Two helices and a short loop of 5-carboxymethyl-2-hydroxymuconate isomerase form a site where nonpolar side chains lie among charged and polar ones. A binder has to cover the nonpolar surface without stranding charges or hydrogen-bonding groups at the interface. The binder here was an 81-residue helical miniprotein. All structures were modeled, and every binding outcome is a computed prediction, not a measurement.

Target sequence: MPHCIIEYSEGLEASTAPADLINAVFQGALSSGLFTEPDIKTRALCYKHYQTGSKQQEFVHVTLKILSGRTIEQRSDLSEAVLKGLQVIELSDVSLTVEVCNMEKYSYAKAVQ

Starting binder: GGEEEEEEEEEEDEMEFKVLMNMMKNRGRFSRDLRRRLFRNMIRLIRRVRRRLRRRPNSRRLRRILRMAERLLREFIRLNR

Structure prediction before any mutation:
Amino acid sequence: MPHCIIEYSEGLEASTAPADLINAVFQGALSSGLFTEPDIKTRALCYKHYQTGSKQQEFVHVTLKILSGRTIEQRSDLSEAVLKGLQVIELSDVSLTVEVCNMEKYSYAKAVQ
Amino acid sequence: GGEEEEEEEEEEDEMEFKVLMNMMKNRGRFSRDLRRRLFRNMIRLIRRVRRRLRRRPNSRRLRRILRMAERLLREFIRLNR
């Protein structure tokens, strides 16, 4: 059940549709081979107030919350796949970062209605 | 070291291909400008893989990537008409 949480700076919207960020991250996560398509949940949050160094560089940061049990190699491959998805959409003058966080398997609850 | 760096390059090329392939198969979910960027990036990947194959003609991974990328590109050119 990966939750793919995108945080991005508002200035990025001048050149990039947020839906393109969402879809790029979704496809990056899918290409990792670790998840089935229906399990991938992707969303974005826009930050109006931010500072990224002295020149106010735009940013996209992705947090991938996944169930525990994957190896370091699997998690590294996942973060690289999602980063590649963001890179191939050719964002300009932007800081791109991706991290993978484990969710505790035995305290995670899910229901589909 | 030459061989390890070559393997890392080929792994990066393969990951880029997989990501581009998935995105191009779902191109209708992307903006028009983004679809153009994806197409351009696939062309760049093909050119880079061809260049690497000239120097490493026995790479099975690069040959596989090139075959799949060229097939995918031809298919999407046809669909853009």

At the start, the binder's first helix lay against target A24, Q27, A81, K84 and V88. Its loop reached target D20 and N23, and its second helix presented R40 and R44 to target E90. Each trial was compared with the parent sequence, the best design up to that point.

## Trial 1

M15I+R29S+R37Q was predicted to bind much more tightly and became the parent sequence. In the first helix, M15 had touched only target A81, whereas I15 also packed against D77 and E80. S29 largely gave up the arginine's contact with target N23. In the second helix, Q37 traded a hydrogen bond to the backbone of target I89 for packing along V88, I89 and E90. Broader packing may explain the gain, but no replacement was isolated.

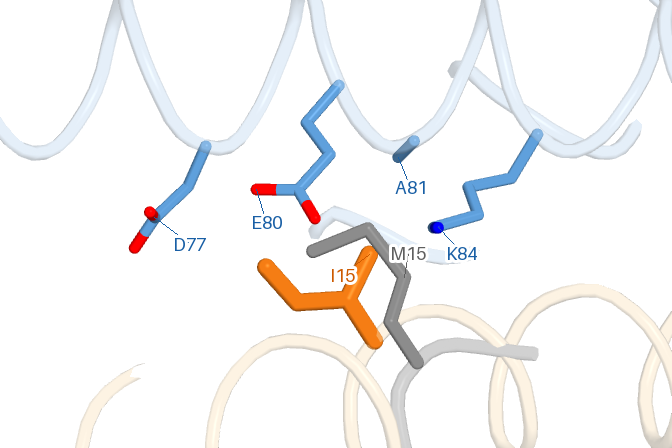
M15I beside target D77, E80, A81 and K84, with the old side chain gray, the new one orange and target residues blue. In every panel, a dashed line is a polar contact in that particular model; some don't hold up in repeat predictions, and the text doesn't count them.

## Trial 2

Predicted binding was much weaker for E11N+K18R+M23L. N11 gained a hydrogen bond to target D77, and R18 gained one to the backbone of target S31. L23 kept the methionine's contacts with target Q27 and V88 but lost A24. Branched leucine may fit this spot less well than flexible methionine, and the new hydrogen bonds did not rescue the variant.

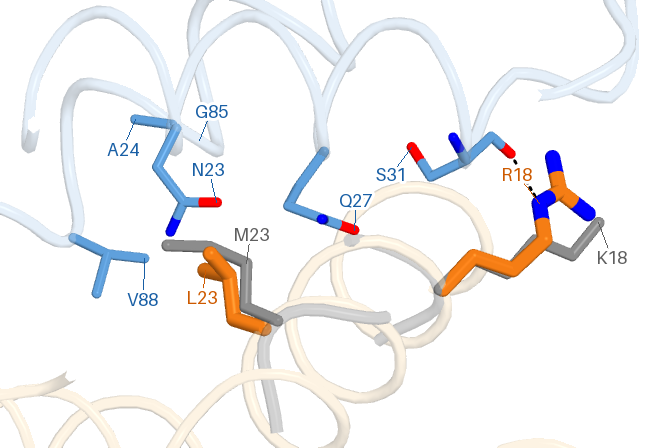
M23L and K18R with target N23, A24, Q27, S31, G85 and V88.

## Trial 3

M23L+L34H+N41D was predicted to bind much more weakly, and no reliable pose emerged. The parent's M23 had packed on target A24, Q27 and V88, its L34 on D20 and its N41 on V88. Aspartate at 41 would put a negative charge near target E90, a possible further liability.

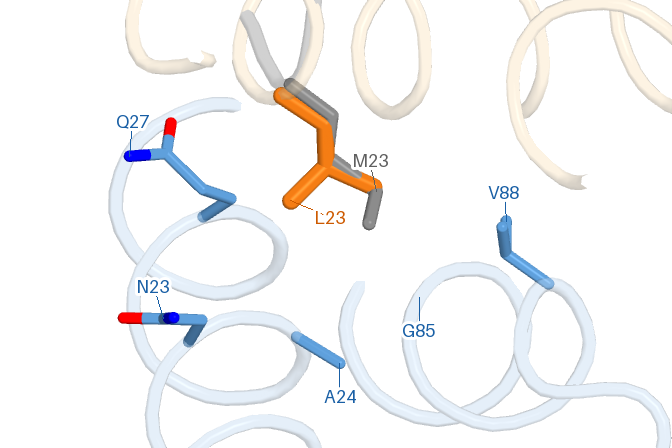
M23L, laid onto the parent's pose, near target A24, Q27 and V88.

## Trial 4

With I15E+N26A, predicted binding fell sharply and the binder's placement became uncertain. I15 had rested on target D77, E80 and A81, so glutamate there would probably face repulsion from two carboxylates. Alanine also removed the amide with which N26 had met target Q27.

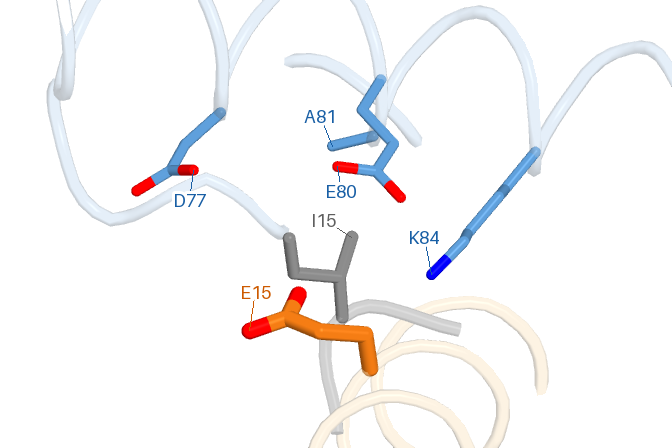
I15E with target D77, E80, A81 and K84.

## Trial 5

F30L+N41I was expected to bind far more weakly and gave no dependable model of the complex. Loop residue F30 had packed on target N23, and N41 on target V88. Isoleucine lacks the amide that had hydrogen-bonded to the V88 backbone in the starting design, although the paired changes left the cause open.

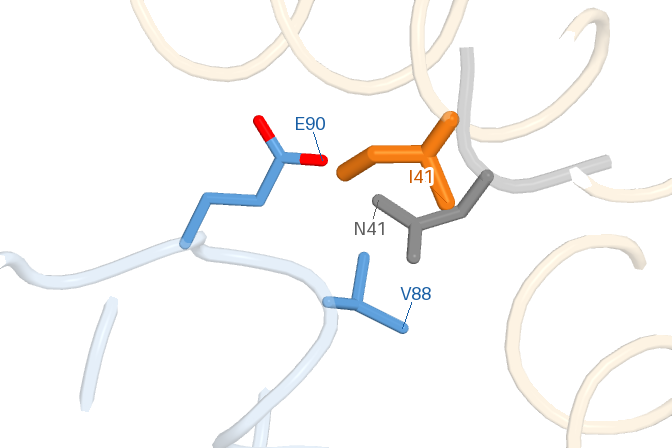
N41I beside target V88 and E90.

## Trial 6

Although both replacements preserved charge, E16D+R40K was predicted to bind much more weakly. D16 kept the glutamate's contact with target K84 and added a salt bridge. K40, however, lost the arginine's salt bridge to target E90 and had no steady contact. Arginine's longer reach and broad guanidinium group may suit that carboxylate better.

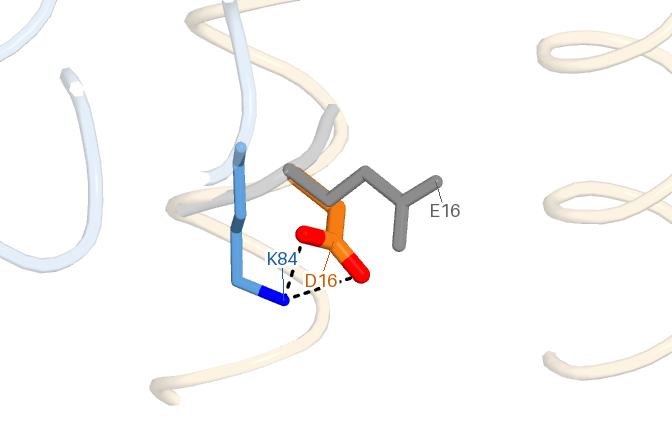
E16D beside target K84.

## Trial 7

N22H+M23S also gave far weaker predicted binding, with no trustworthy pose. N22 had lain against target S31, and M23 had spanned target A24, Q27 and V88. Small, polar serine probably could not cover the same surface, though the bulkier histidine may have contributed as well.

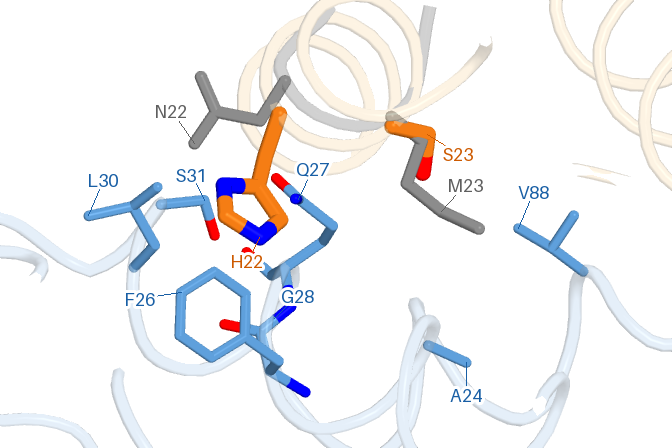
M23S and N22H, laid onto the parent's pose, near target A24, Q27, L30, S31 and V88.

## Trial 8

The N22G+N41F variant was predicted to bind much more weakly. G22 lost the asparagine's contact with target S31 and only grazed Q27. F41 extended packing from target V88 to Q87 and E90, while binder Q37 lost contact with V88. The ring may have crowded its neighbor, and glycine tends to destabilize a helix.

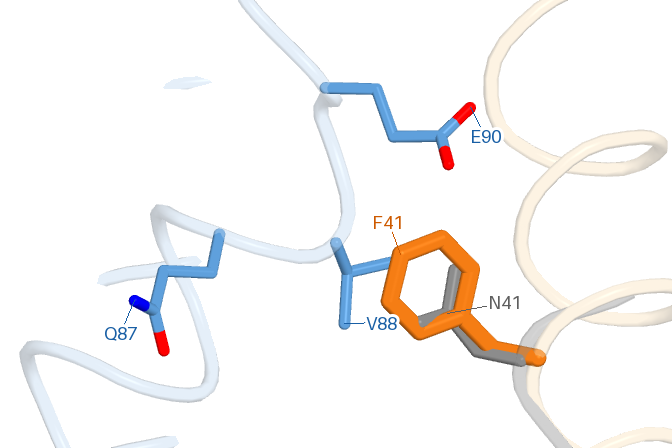
N41F with target Q87, V88 and E90.

## Trial 9

E12H+K18S+Q37A left predicted binding about the same, and the parent sequence was retained. H12 removed a negative charge near target E80, and S18, like the lysine, only brushed target S31. A37 kept contact with target E90 but lost V88 and I89, while binder L34 regained I89. Either these side chains mattered little or their effects canceled.

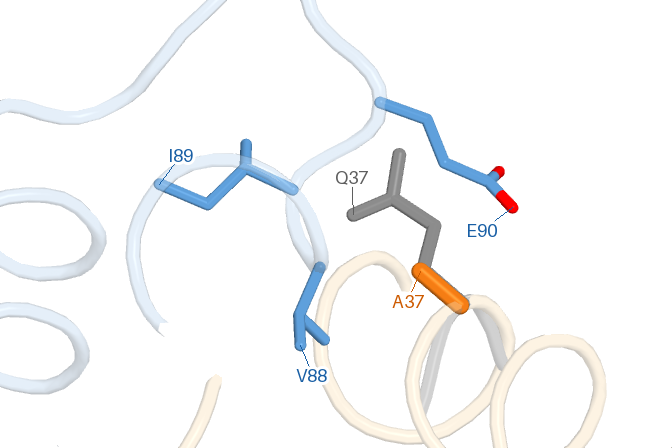
Q37A with target V88, I89 and E90.

## Trial 10

A large drop in predicted binding followed L20W+F30L+Q37F, which could not be placed with confidence. L20 had scarcely reached target V88, F30 had packed on N23, and Q37 had run along V88, I89 and E90. Two new aromatic side chains near V88 may have been too bulky.

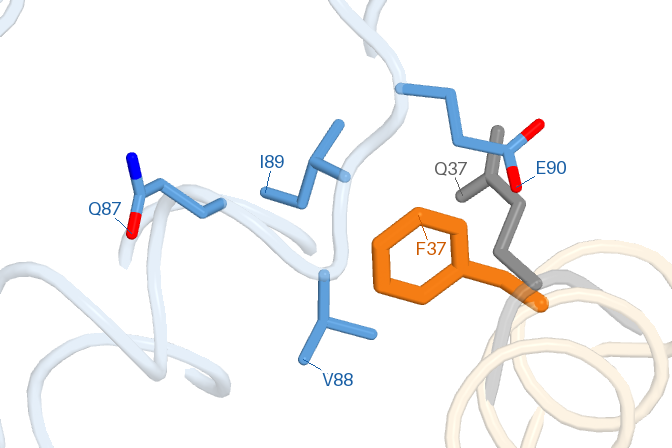
Q37F, laid onto the parent's pose, near target Q87, V88, I89 and E90.

## Trial 11

E11Q+E16D+V19L was predicted to bind far more weakly, and its pose was unresolved. E11 had made no steady contact, E16 had packed on target K84, and V19 had sat against A81 and K84. Leucine may have overfilled the valine's space, but E16D, now present in two unfavorable variants, could also have been responsible.

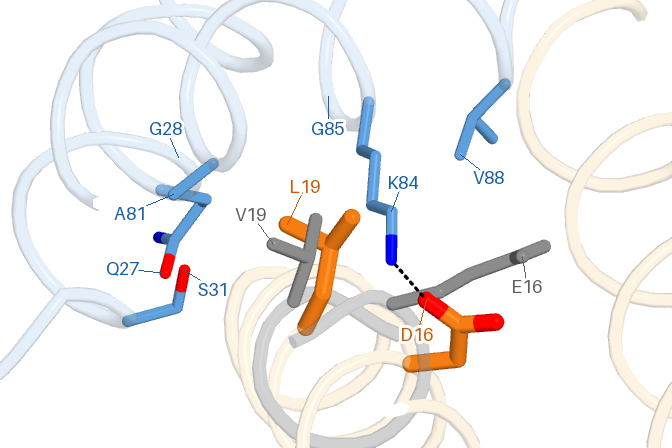
V19L and E16D with target Q27, A81, K84, G85 and V88.

## Trial 12

For N22D+F30A, the prediction was much weaker binding, again without a reliable pose. Aspartate introduced a charge where N22 had touched target S31, and alanine removed the ring that had covered target N23. Either change could have loosened the binder's hold on this helix.

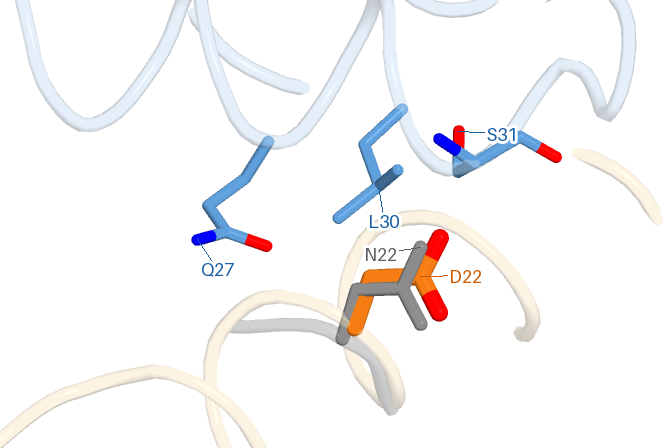
N22D, laid onto the parent's pose, near target Q27, L30 and S31.

## Trial 13

N22T+K25A was predicted to bind more tightly and became the new parent sequence. N22 had touched only target S31, but T22 packed on Q27, L30 and S31, plausibly helped by its methyl group. Binder M23 lost contact with target A24. Position 25 had no steady contact before or after, so threonine was the likelier contributor, although alanine may have stabilized the helix.

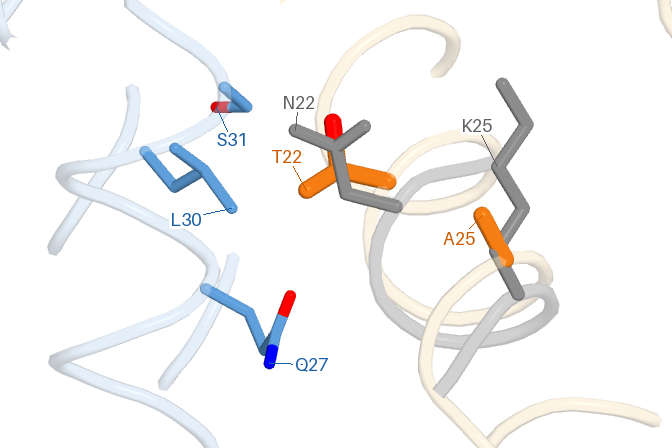
N22T and K25A with target Q27, L30 and S31.

## Trial 14

Against this parent, E11L+M23H+Q37R was predicted to bind much more weakly and had no credible pose. Leucine removed the charge of E11 near target E73 and D77. Histidine put a polar ring where M23 had packed on target Q27 and V88, and arginine replaced a glutamine that now hydrogen-bonded to the backbone of target I89. As in earlier trials, losing methionine was a plausible cause.

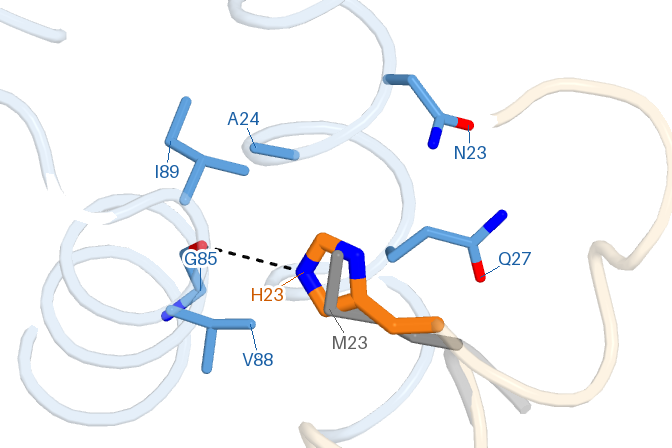
M23H with target N23, A24, Q27, G85, V88 and I89.

## Trial 15

E11D+S29P+R40N weakened predicted binding greatly. D11 remained near the like charge of target E73, and N40 lost the salt bridge to target E90. P29 gave up the serine's marginal contact with target N23. In the adjoining loop, F30 lost target N23 and Q27, and binder S31 lost its hydrogen bond to target D20, suggesting that proline had distorted the end of the helix.

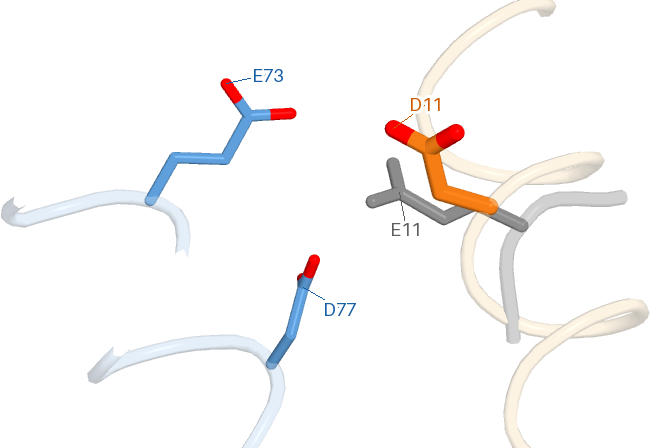
E11D near target E73 and D77.

## Trial 16

F30L alone was predicted to bind more tightly and was kept. The binder's new leucine retained the phenylalanine's contact with target Q27 but released N23, which formed a backbone hydrogen bond with binder S29. M23 added packing on target A24 and G85, while L34 lost target D20 and Q37 lost its hydrogen bond. The smaller side chain may have let the first helix settle closer. The losses in trials 5 and 10 therefore probably reflected the accompanying replacements or the earlier parent.

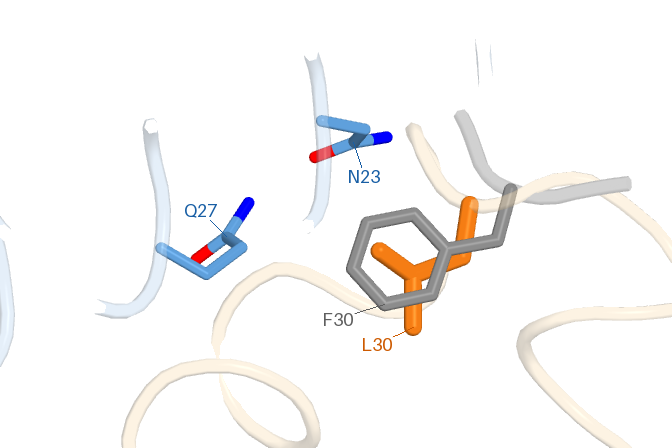
F30L with target N23 and Q27.

## Final design

The best design carried M15I+N22T+A25 in place of K25, together with R29S+F30L+R37Q. It had a confidently modeled interface and was predicted to bind much more tightly than the starting binder.

Final sequence: GGEEEEEEEEEEDEIEFKVLMTMMANRGSLSRDLRRQLFRNMIRLIRRVRRRLRRRPNSRRLRRILRMAERLLREFIRLNR

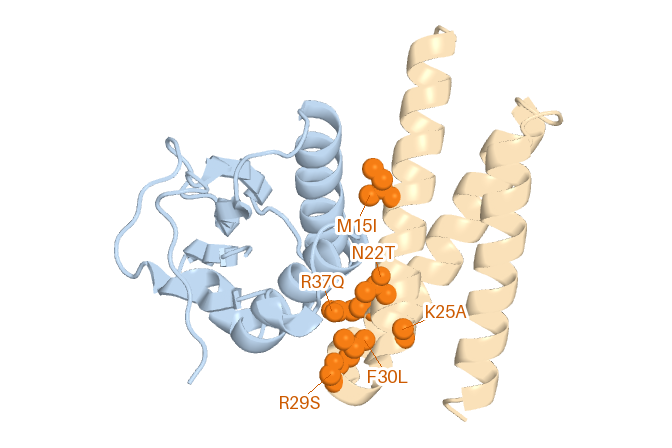
The final complex, with the target pale blue, the binder pale orange and side chains that differ from the start as orange spheres.

## What the predictions favor

The predictions favored modestly sized, uncharged side chains along the binder's first helix and loop: I15 against target D77, E80 and A81, V19 against A81 and K84, T22 against target L30 and S31, and leucine at 30 against Q27. At the center, M23 spanned target A24, Q27, G85 and V88, and every variant that replaced it had much weaker predicted binding.

Polar groups secured the edges in the model. Binder N26 hydrogen-bonded to target Q27, binder S31 to D20 and N41 to the V88 backbone, while R40 and R44 formed salt bridges with E90. Positions 12, 18 and 37 tolerated a joint change.

The predictions argued against acidic residues at binder positions 15, 22 and 41, added aromatic bulk near target V88, glycine or proline in the first helix, and shorter substitutes for E16 or R40. These cautions came from combined replacements, so each remains an inference.